# Nanobody substitutions at a helix-and-loop site on the methyltransferase RsmD

An arginine in a loop near the target's C terminus marks one edge of this site, offering a partner both a positive charge and a long side chain to pack against. Beside it lie a helix and the loop leading into that helix. The target is 16S rRNA (guanine(966)-N(2))-methyltransferase RsmD from a Chloroflexota bacterium, and the binder is a 116-residue nanobody. All structures and outcomes described here are computed, and none has been measured.

Target sequence: MGTPRANARTPARIPRVRVIAGSAKGRTLDAPRDGATRPATDRIRESLFAILEPVLGDARVLDLFAGAGTLGIEALSRGAASVTFVERSAEALKALRKNIATTHFDDRAEVVSANVLGFLEQIAGSYDVVFCDPPFADTAMLEATLAHPRLAAALAPEAYVVARVLRKHQPRVPAGARVLRVKQIGEESLLFLRYDADGGGG

Starting nanobody: QVQLQESGGGLVQAGGSLRLSCVASGRGASLSLVVWFRQAPGKERKFVAAINDRNTVYAESVKGRFTISRDNAKNTVHLQMNSLKPEDTAVYYCHSLSSETGEEYWGKGTQVTVSS

A model of the two together, with the target as the first chain:
């Protein structure tokens, strides 16, 4: 017995995202076809990267909830040495891989198809900038990620961990991480966190 | 001072169930974020499940078998573990983050042993 055929309908369109600055400035990035991701707007990315500018050159970047890669790709365009993108959604991964190819960042991008908490259990390396941009509904995932002992252990000295959240839904952070800056943009906030080098163990 | 106490561990045959509890006590005790980790002998501590005031998240290896829930009246979080497998054998730790200070608290752990 077959299931009813799905109704044909026009997928919701999300606004196109363009690389704002750097070596890939002006390139258009595809969105996942299912519409499940919510990319940061131009305003948010401009504010984020203005703040990160002093630390982004040659940075090793981790994009934990990468989606179509809009944050990590902007970082590469602006001079990051490498980005590791972590994403589990097949539609998001498809867009992400295409976007890496069209911006010509294949040699500085690593794509990991995984759930973030599973990735963190086996994380290797040392990162200067980490993006934590989960779907806004996944607040337990964000908080568990920020408190994960292996995240803290993978941070370079002076690393920034940046979370994008709804202004009304600020995450709780461990005492070994302090909020250096909160940038509010409309109904969203960017939280810039610094983890203690000696107090990050768990 | 906040203290976390796990209970409900024990020996169970594969396919069985156990219900773990994590009770917070002491001045300022709060279970705003509670995370269960587990550690098998000689292995690293691994994430199992988490709950905050809005939602839950589970490790892939336990989805559909384990359920985390909270009882705010008793300041307690439960981990219902069904369809247990030998690979679930571990010491299970409750971990909480204080909503006021960000201080982290760990319980002493409760042993779960699943025999085949």
């Amino acid at each position: 017995m077959g299931t009813p055929r799905a109704n044909a309908r026009t997928p919701a369109r999300i606004p196109r995202v363009r690389v704002i600055a750097g070596s890939a400035k002006g390139r258009t990035l595809d969105a996942p076809r299912d519409g499940a991701t919510r990319p940061a707007t131009d305003r948010i990315r401009e504010s984020l990267f203005a703040i990160l500018e002093p630390v982004l050159g040659d940075a090793r970047v981790l994009d934990l909830f990468a989606g179509a890669g809009t944050l990590g790709i902007e970082a590469l365009s602006r001079g990051a040495a490498s980005v590791t993108f972590v994403e589990r959604s097949a539609e998001a991964l498809k867009a992400l891989r295409k976007n890496i190819a069209t911006t010509h960042f294949d040699d500085r991008a690593e794509v990991v198809s995984a759930n973030v908490l599973g990735f963190l259990e086996q994380i290797a390396g040392s990162y200067d900038v980490v993006f934590c941009d989960p779907p806004f509904a996944d607040t337990a995932m964000l908080e568990a990620t920020l408190a994960h002992p292996r995240l803290a252990a993978a941070l370079a000295p002076e690393a920034y961990v940046v979370a994008r959240v709804l202004r009304k839904h600020q995450p709780r952070v461990p005492a070994g991480a302090r909020v250096l800056r909160v940038k509010q943009i409309g109904e969203e906030s960017l939280l810039f966190l610094r983890y203690d080098a000696d107090g990050g163990g768990g | 001072q906040v203290q976390l106490q796990e209970s409900g561990g024990g020996l169970v045959q594969a396919g069985g169930s156990l219900r773990l509890s994590c009770v917070a006590s002491g001045r300022g005790a709060s279970l705003s974020l509670v995370v269960w980790f587990r550690q098998a002998p000689g292995k690293e501590r691994k994430f199992v499940a988490a709950i905050n005031d809005r939602n839950t998240v589970y490790a892939e290896s336990v989805k559909g078998r384990f359920t985390i829930s909270r009882d705010n009246a008793k300041n307690t979080v439960h981990l219902q573990m069904n369809s247990l497998k030998p690979e679930d054998t571990a010491v299970y730790y409750c971990h909480s983050l204080s909503s006021e200070t960000g201080e982290e608290y760990w319980g002493k752990g409760t042993q779960v042993t699943v025999s085949s």

Residues are numbered sequentially along each chain, without an antibody numbering scheme. Each trial alters the current lead, meaning the best design so far, and is compared with it.

## Trial 1: V57A

The CDR2 substitution V57A is predicted to be harmful. In the starting design, binder V57 packs against target L117, A140 and M141, a nonpolar patch suited to its branched side chain. The alanine variant has no reliable binding pose, plausibly because a lone methyl group covers too little of that patch. The starting design remains the current lead.

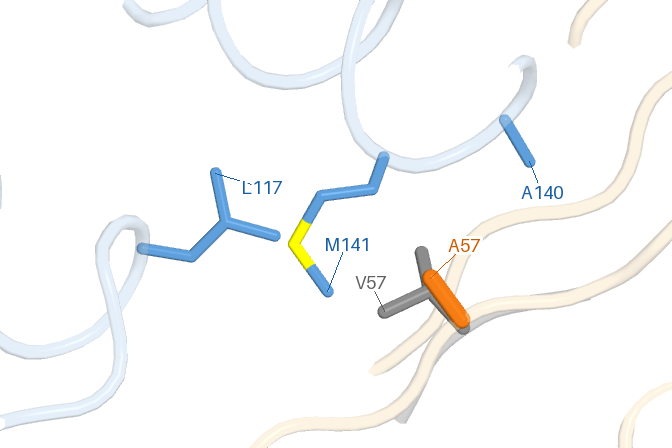
V57A near target L117, A140 and M141, with the old side chain gray, the new one orange and target residues blue. Each close-up shows one of several predicted models, with close polar atoms joined by dashes; the text follows the consensus of the predictions, so the two can differ.

## Trial 2: N52K, D53Y and N55I

Together, N52K, D53Y and N55I in CDR2 are predicted to be very harmful. In the current lead, binder N52 hydrogen-bonds to target T139 and E143, and binder D53 forms a salt bridge with target R172. Binder N55 hydrogen-bonds to target T139 and the backbone of A137 and A140. The variant cannot be placed with confidence. Removing both amides and the acid probably dismantles this polar network, though the loss cannot be assigned to any one substitution.

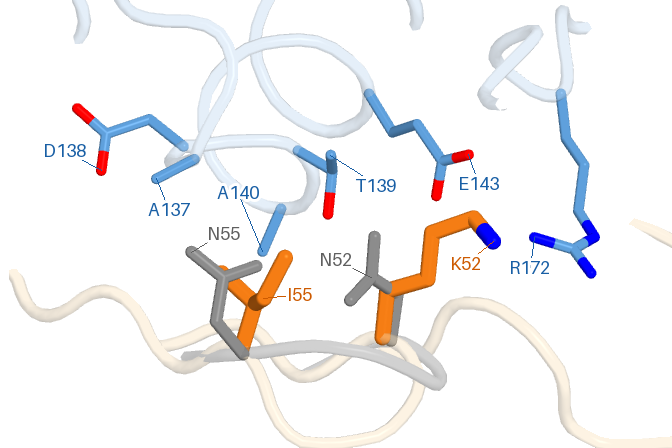
N52K and N55I laid onto the earlier design's pose, near target A137 to A140, E143 and R172.

## Trial 3: E104Q

E104Q, in CDR3, is predicted to be helpful. Binder E104 packs against target P174, whereas the glutamine only grazes P174 and A147, so the contacts do not explain the gain. One possibility is that a neutral amide sits more easily than a carboxylate beside these nonpolar residues. The variant becomes the current lead.

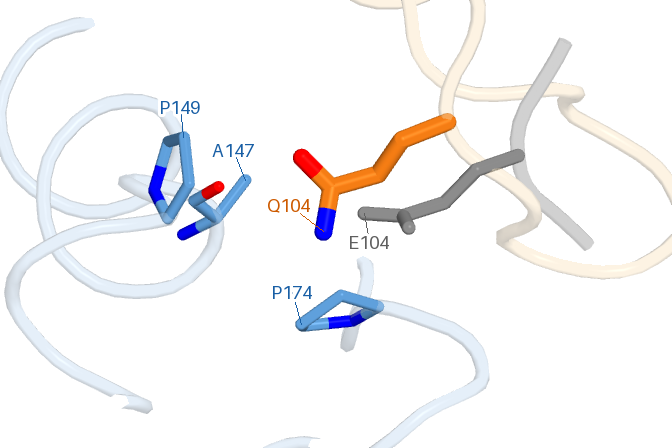
E104Q near target A147, P149 and P174.

## Trial 4: L33M, N52T and G102Q

Combining L33M, N52T and G102Q is predicted to be strongly harmful. Each CDR has a contact at stake: binder L33 in CDR1 packs on target E143, binder N52 bonds to target T139 and E143, and binder G102 in CDR3 makes a backbone-to-backbone hydrogen bond with target A175. No dependable pose emerges. Threonine may be too short to reproduce the asparagine's bonds, but its effect is not isolated.

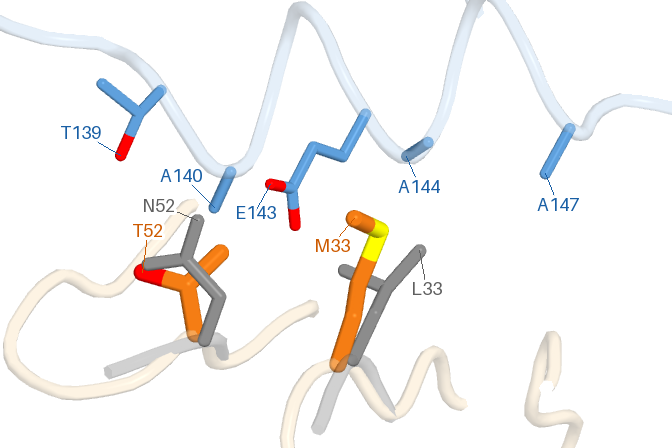
N52T and L33M laid onto the earlier design's pose, near target T139, A140, E143, A144 and A147.

## Trial 5: L33F and N52D

The pair L33F and N52D is predicted to be harmful. The nanobody adopts a different pose, and both positions leave target E143. Binder F33 packs on target R88, N115 and M141, while binder D52 hydrogen-bonds to target N115. Aspartate lacks asparagine's hydrogen-bond donor and would bring a negative charge up to E143, which may encourage the move. The bulkier phenylalanine could also contribute.

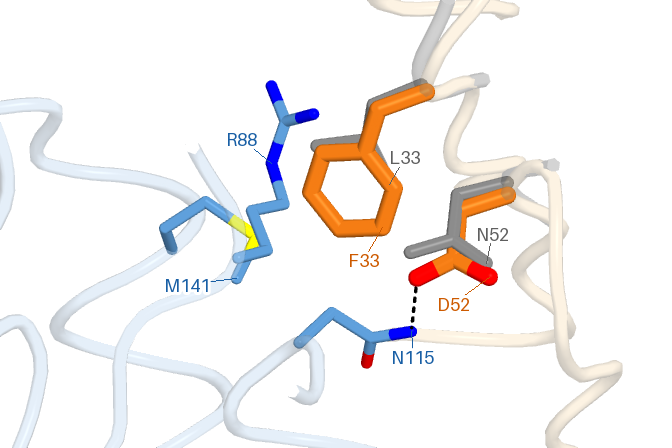
L33F and N52D near target R88, N115 and M141, with the old binder laid onto the new pose.

## Trial 6: I51L, T56Q and V57K

I51L, T56Q and V57K, all in CDR2, are predicted to be very harmful as a set. Binder position 51 only brushes target A140 with either side chain, and position 56 has no persistent contact before or after. Binder K57 keeps the valine's contact with target M141 but gives up A140, instead packing on D138 and forming a salt bridge with it.

Elsewhere, binder E44 gains packing on target Q122, and binder N55 a bond to the target A137 backbone. These additions do not rescue the design. As with V57A, poorer coverage of the nonpolar patch is a possible cause.

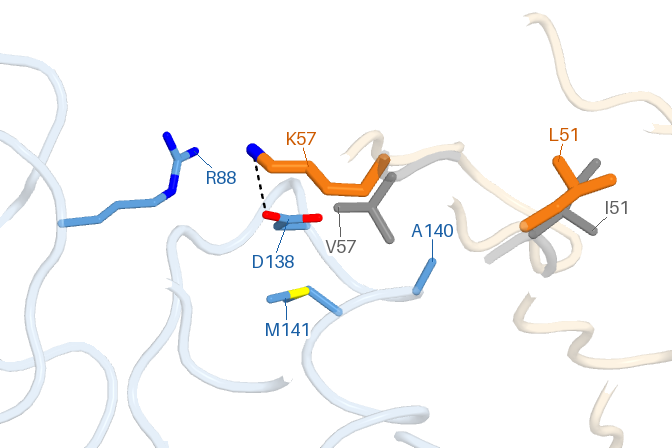
V57K and I51L near target R88, D138, A140 and M141.

## Trial 7: N52R and G102Q

N52R with G102Q is predicted to be severely harmful. At stake again are the bonds from binder N52 to target T139 and E143, and from the binder G102 backbone to target A175. Arginine could in principle pair with E143, yet the variant has no convincing pose. Its length may be unsuitable here, although the glutamine's share is unknown.

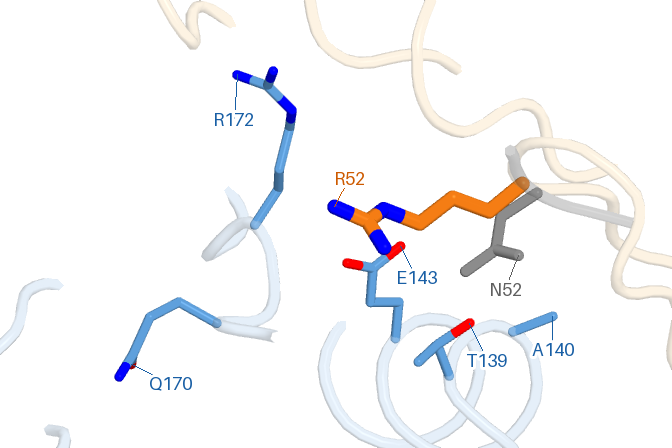
N52R near target T139, A140, E143, Q170 and R172.

## Trial 8: N52Y

On its own, N52Y is predicted to be very harmful. Binder N52 rests on target A140 while bonding to T139 and E143, and with tyrosine the model finds no trustworthy pose. This trial isolates position 52. It suggests that the start of the target helix needs a compact polar group, whose bonding geometry a large ring cannot match.

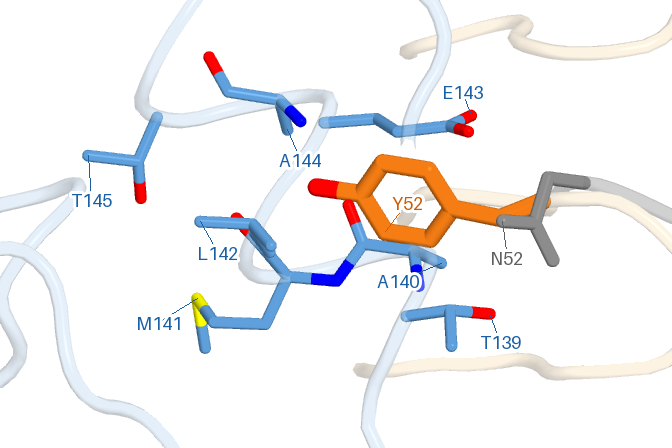
N52Y laid onto the earlier design's pose, near target T139 to T145.

## Trial 9: V35W, R54S and G102V

The combination of V35W, R54S and G102V is predicted to be highly harmful. In the current lead, binder V35 in CDR1 lightly touches target A144. Binder R54 in CDR2 packs on target T139 and H169 and hydrogen-bonds to H169, while binder G102 bonds to target A175. The variant's placement is uncertain. Tryptophan may crowd the helix, serine may fall short of H169, and branched valine may strain CDR3, but these explanations cannot be separated.

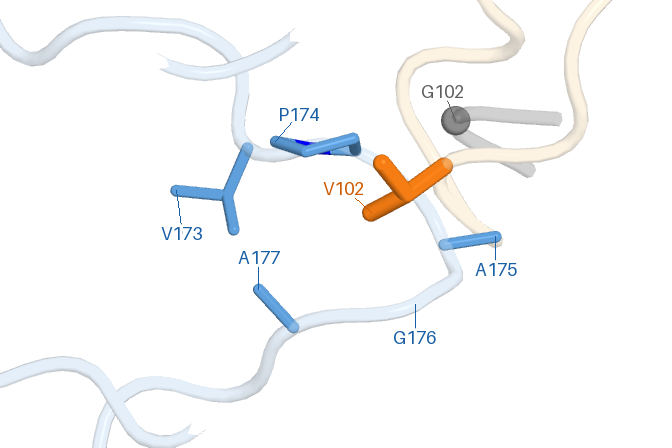
G102V laid onto the earlier design's pose, near target V173 to A177.

## Trial 10: L33R, V35I and N55H

Introducing L33R, V35I and N55H is predicted to be very harmful. Binder L33 and V35 face the target helix, packing on E143 and grazing A144 respectively. Binder N55 hydrogen-bonds to target D138 and T139 and to the backbone of T139 and A140. All the replacements are larger, and no reliable pose results. Crowding is a reasonable guess, and any attraction between the new arginine and target E143 is insufficient.

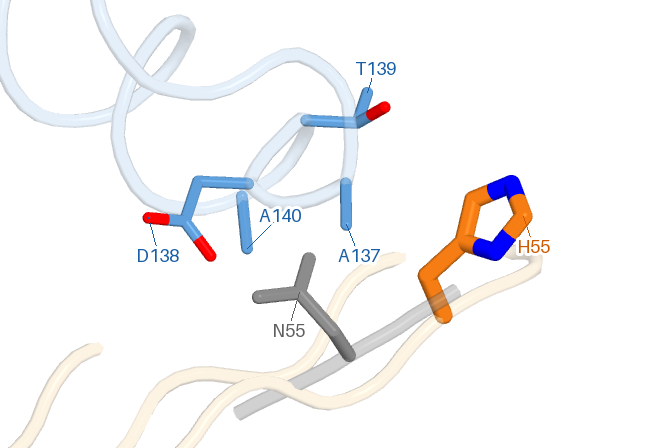
N55H near target A137, D138, T139 and A140.

## Trial 11: S99R and G102N

In CDR3, S99R and G102N together are predicted to be very helpful. Binder S99 makes only slight contact with target R172, whereas R99 forms a backbone hydrogen bond with it, despite bringing like charges close. Binder N102 keeps the glycine's backbone bond to target A175, adds hydrogen bonds to R172 and the V173 backbone, and packs on V173 and P174. Binder N52 also gains packing on target E143.

The fuller engagement of this target loop probably underlies the gain, though neither substitution is tested alone. Position 102 evidently has room for a side chain. Both substitutions enter the current lead.

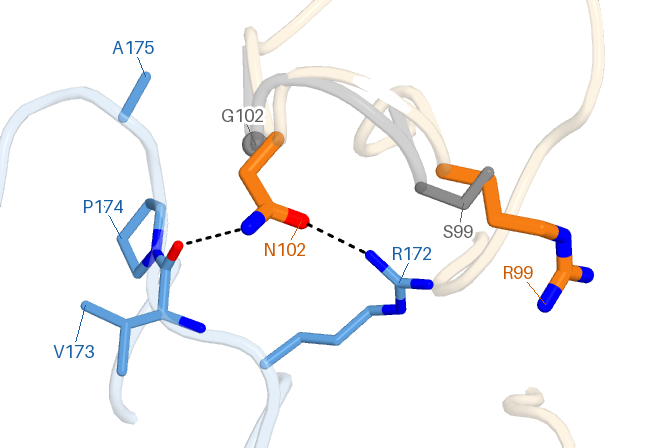
G102N and S99R near target R172, V173, P174 and A175.

## Trial 12: S32A and L33M

The CDR1 substitutions S32A and L33M are predicted to be strongly harmful. Binder A32 packs on target R172 as the serine does. Binder L33 now lies against both target E143 and A144, and methionine retains only E143. Branched leucine may fit the helix better, but so small a change in contacts does not fully explain so large a decline.

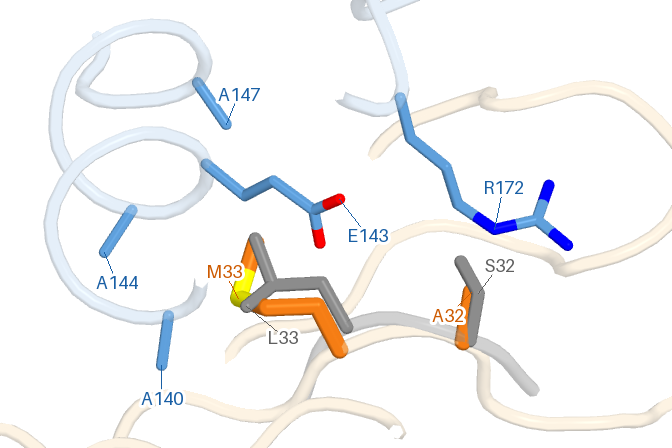
L33M and S32A near target A140, E143, A144, A147 and R172.

## Trial 13: S32G, N55S and S98I

Taken together, S32G, N55S and S98I are predicted to be helpful. Binder G32 keeps only a faint contact with target R172, and binder I98 in CDR3 loses the serine's marginal one. Binder S55 gives up the asparagine's contacts with target D138 and its packing on A140, but preserves the hydrogen bonds to T139 and to the backbone of T139 and A140. Binder N52 gains packing on target T139.

The smaller serine may let CDR2 settle against the start of the helix, although the contacts, mostly reduced, do not identify the source of the gain. All three substitutions are carried forward.

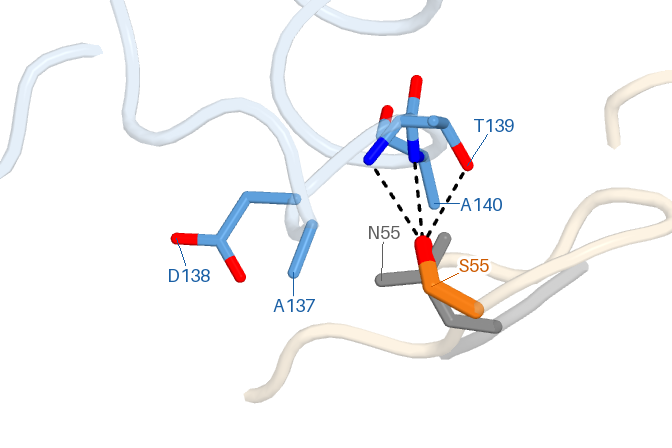
N55S near target A137, D138, T139 and A140.

## Trial 14: L33R, N52H and R99W

L33R, N52H and R99W are jointly predicted to be very harmful. They replace the leucine that packs on target E143, the asparagine that bonds to target T139 and E143, and the arginine that now both bonds to and packs on target R172. The variant cannot be positioned reliably. Histidine's ring may fit poorly at binder position 52, as inferred for tyrosine, but the other substitutions may also matter.

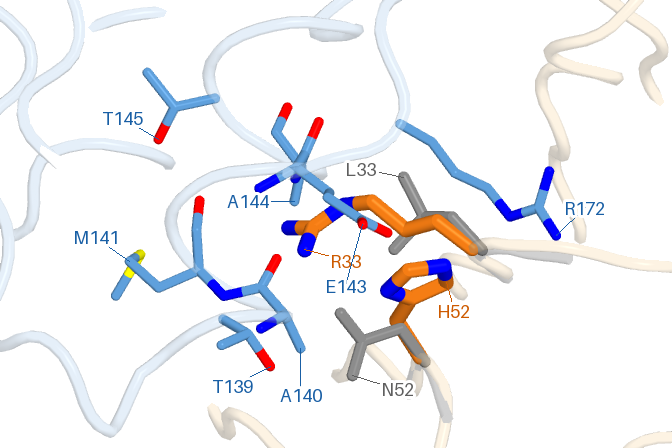
L33R and N52H laid onto the earlier design's pose, near target T139 to M141, E143 to T145 and R172.

## Trial 15: A50G, I51M and N52S

The CDR2 set A50G, I51M and N52S is predicted to be harmful. Binder G50 loses alanine's light touch on target A144, and positions 50 and 51 both still graze target A140. Binder S52 bonds to target T139 and the A140 backbone, but loses the bond to the T139 backbone and all contact with E143. Serine is probably too short to span the same partners.

Other contacts shift as well. Binder F47 gains a backbone bond to target E121, D53 a salt bridge with target R172, and V57 packing on target L117. Binder F37 and R45 lose their hold on target E121, and R45 no longer lies near the like-charged target R150. The current lead is retained.

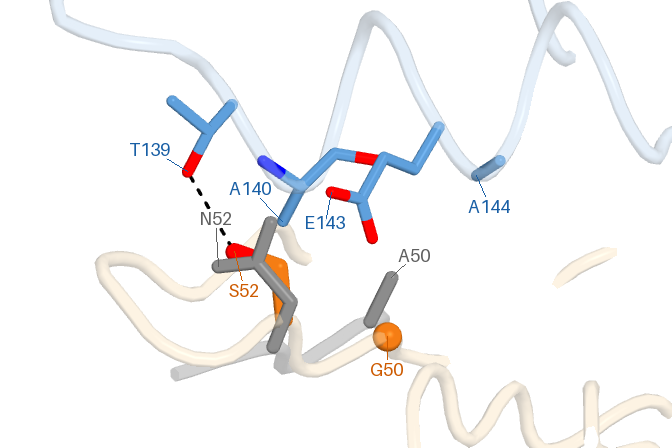
N52S and A50G near target T139, A140, E143 and A144.

## The resulting design

The best design overall comes from trial 13 and carries S32G, N55S, S98I, S99R, G102N and E104Q. Its interface is modelled with confidence and is predicted to be far better than that of the starting nanobody.

Final sequence: QVQLQESGGGLVQAGGSLRLSCVASGRGASLGLVVWFRQAPGKERKFVAAINDRSTVYAESVKGRFTISRDNAKNTVHLQMNSLKPEDTAVYYCHSLIRETNEQYWGKGTQVTVSS

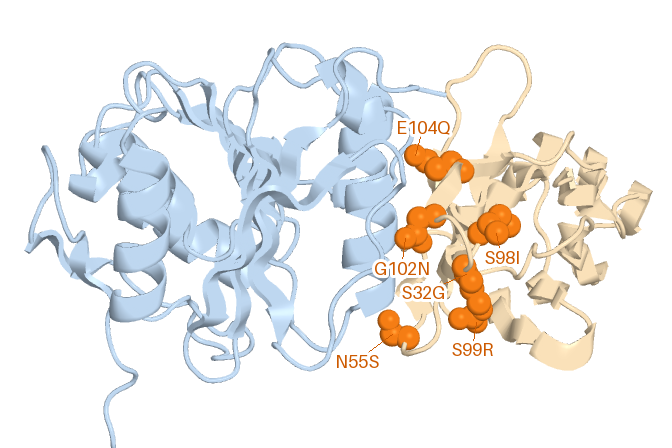
The whole final complex, with the target pale blue, the binder pale orange and side chains that differ from the start as orange spheres.

## What the predictions favor at this site

At the start of the target helix, the predictions favor compact polar side chains in CDR2. Binder N52 links target T139 and E143, and every variant replacing it fares worse, though only tyrosine is tested alone. Serine or asparagine at binder position 55 can bond to the exposed target backbone, while binder R54 reaches target H169. Branched nonpolar residues are favored alongside them, with binder V57 on target A140 and M141 and binder L33 against target E143.

Along target R172 to A175, the favored CDR3 combines backbone hydrogen bonds and packing through R99 and N102, with L97 and a neutral Q104 against target P174. The framework contributes too, although it is never varied. Binder E44, R45 and E60 form salt bridges with target R150, E121 and R88 respectively, while binder F37 and W106 pack on target P149 and binder F47 on target L117.

The predictions argue against shrinking binder V57 or replacing N52, and designs with rings or long side chains at positions 33 and 52 consistently fare worse. Adding a charge merely because an opposite one lies nearby is also unrewarded. The favored binder instead matches side-chain size to the helix and hydrogen-bonds to the target's exposed backbone.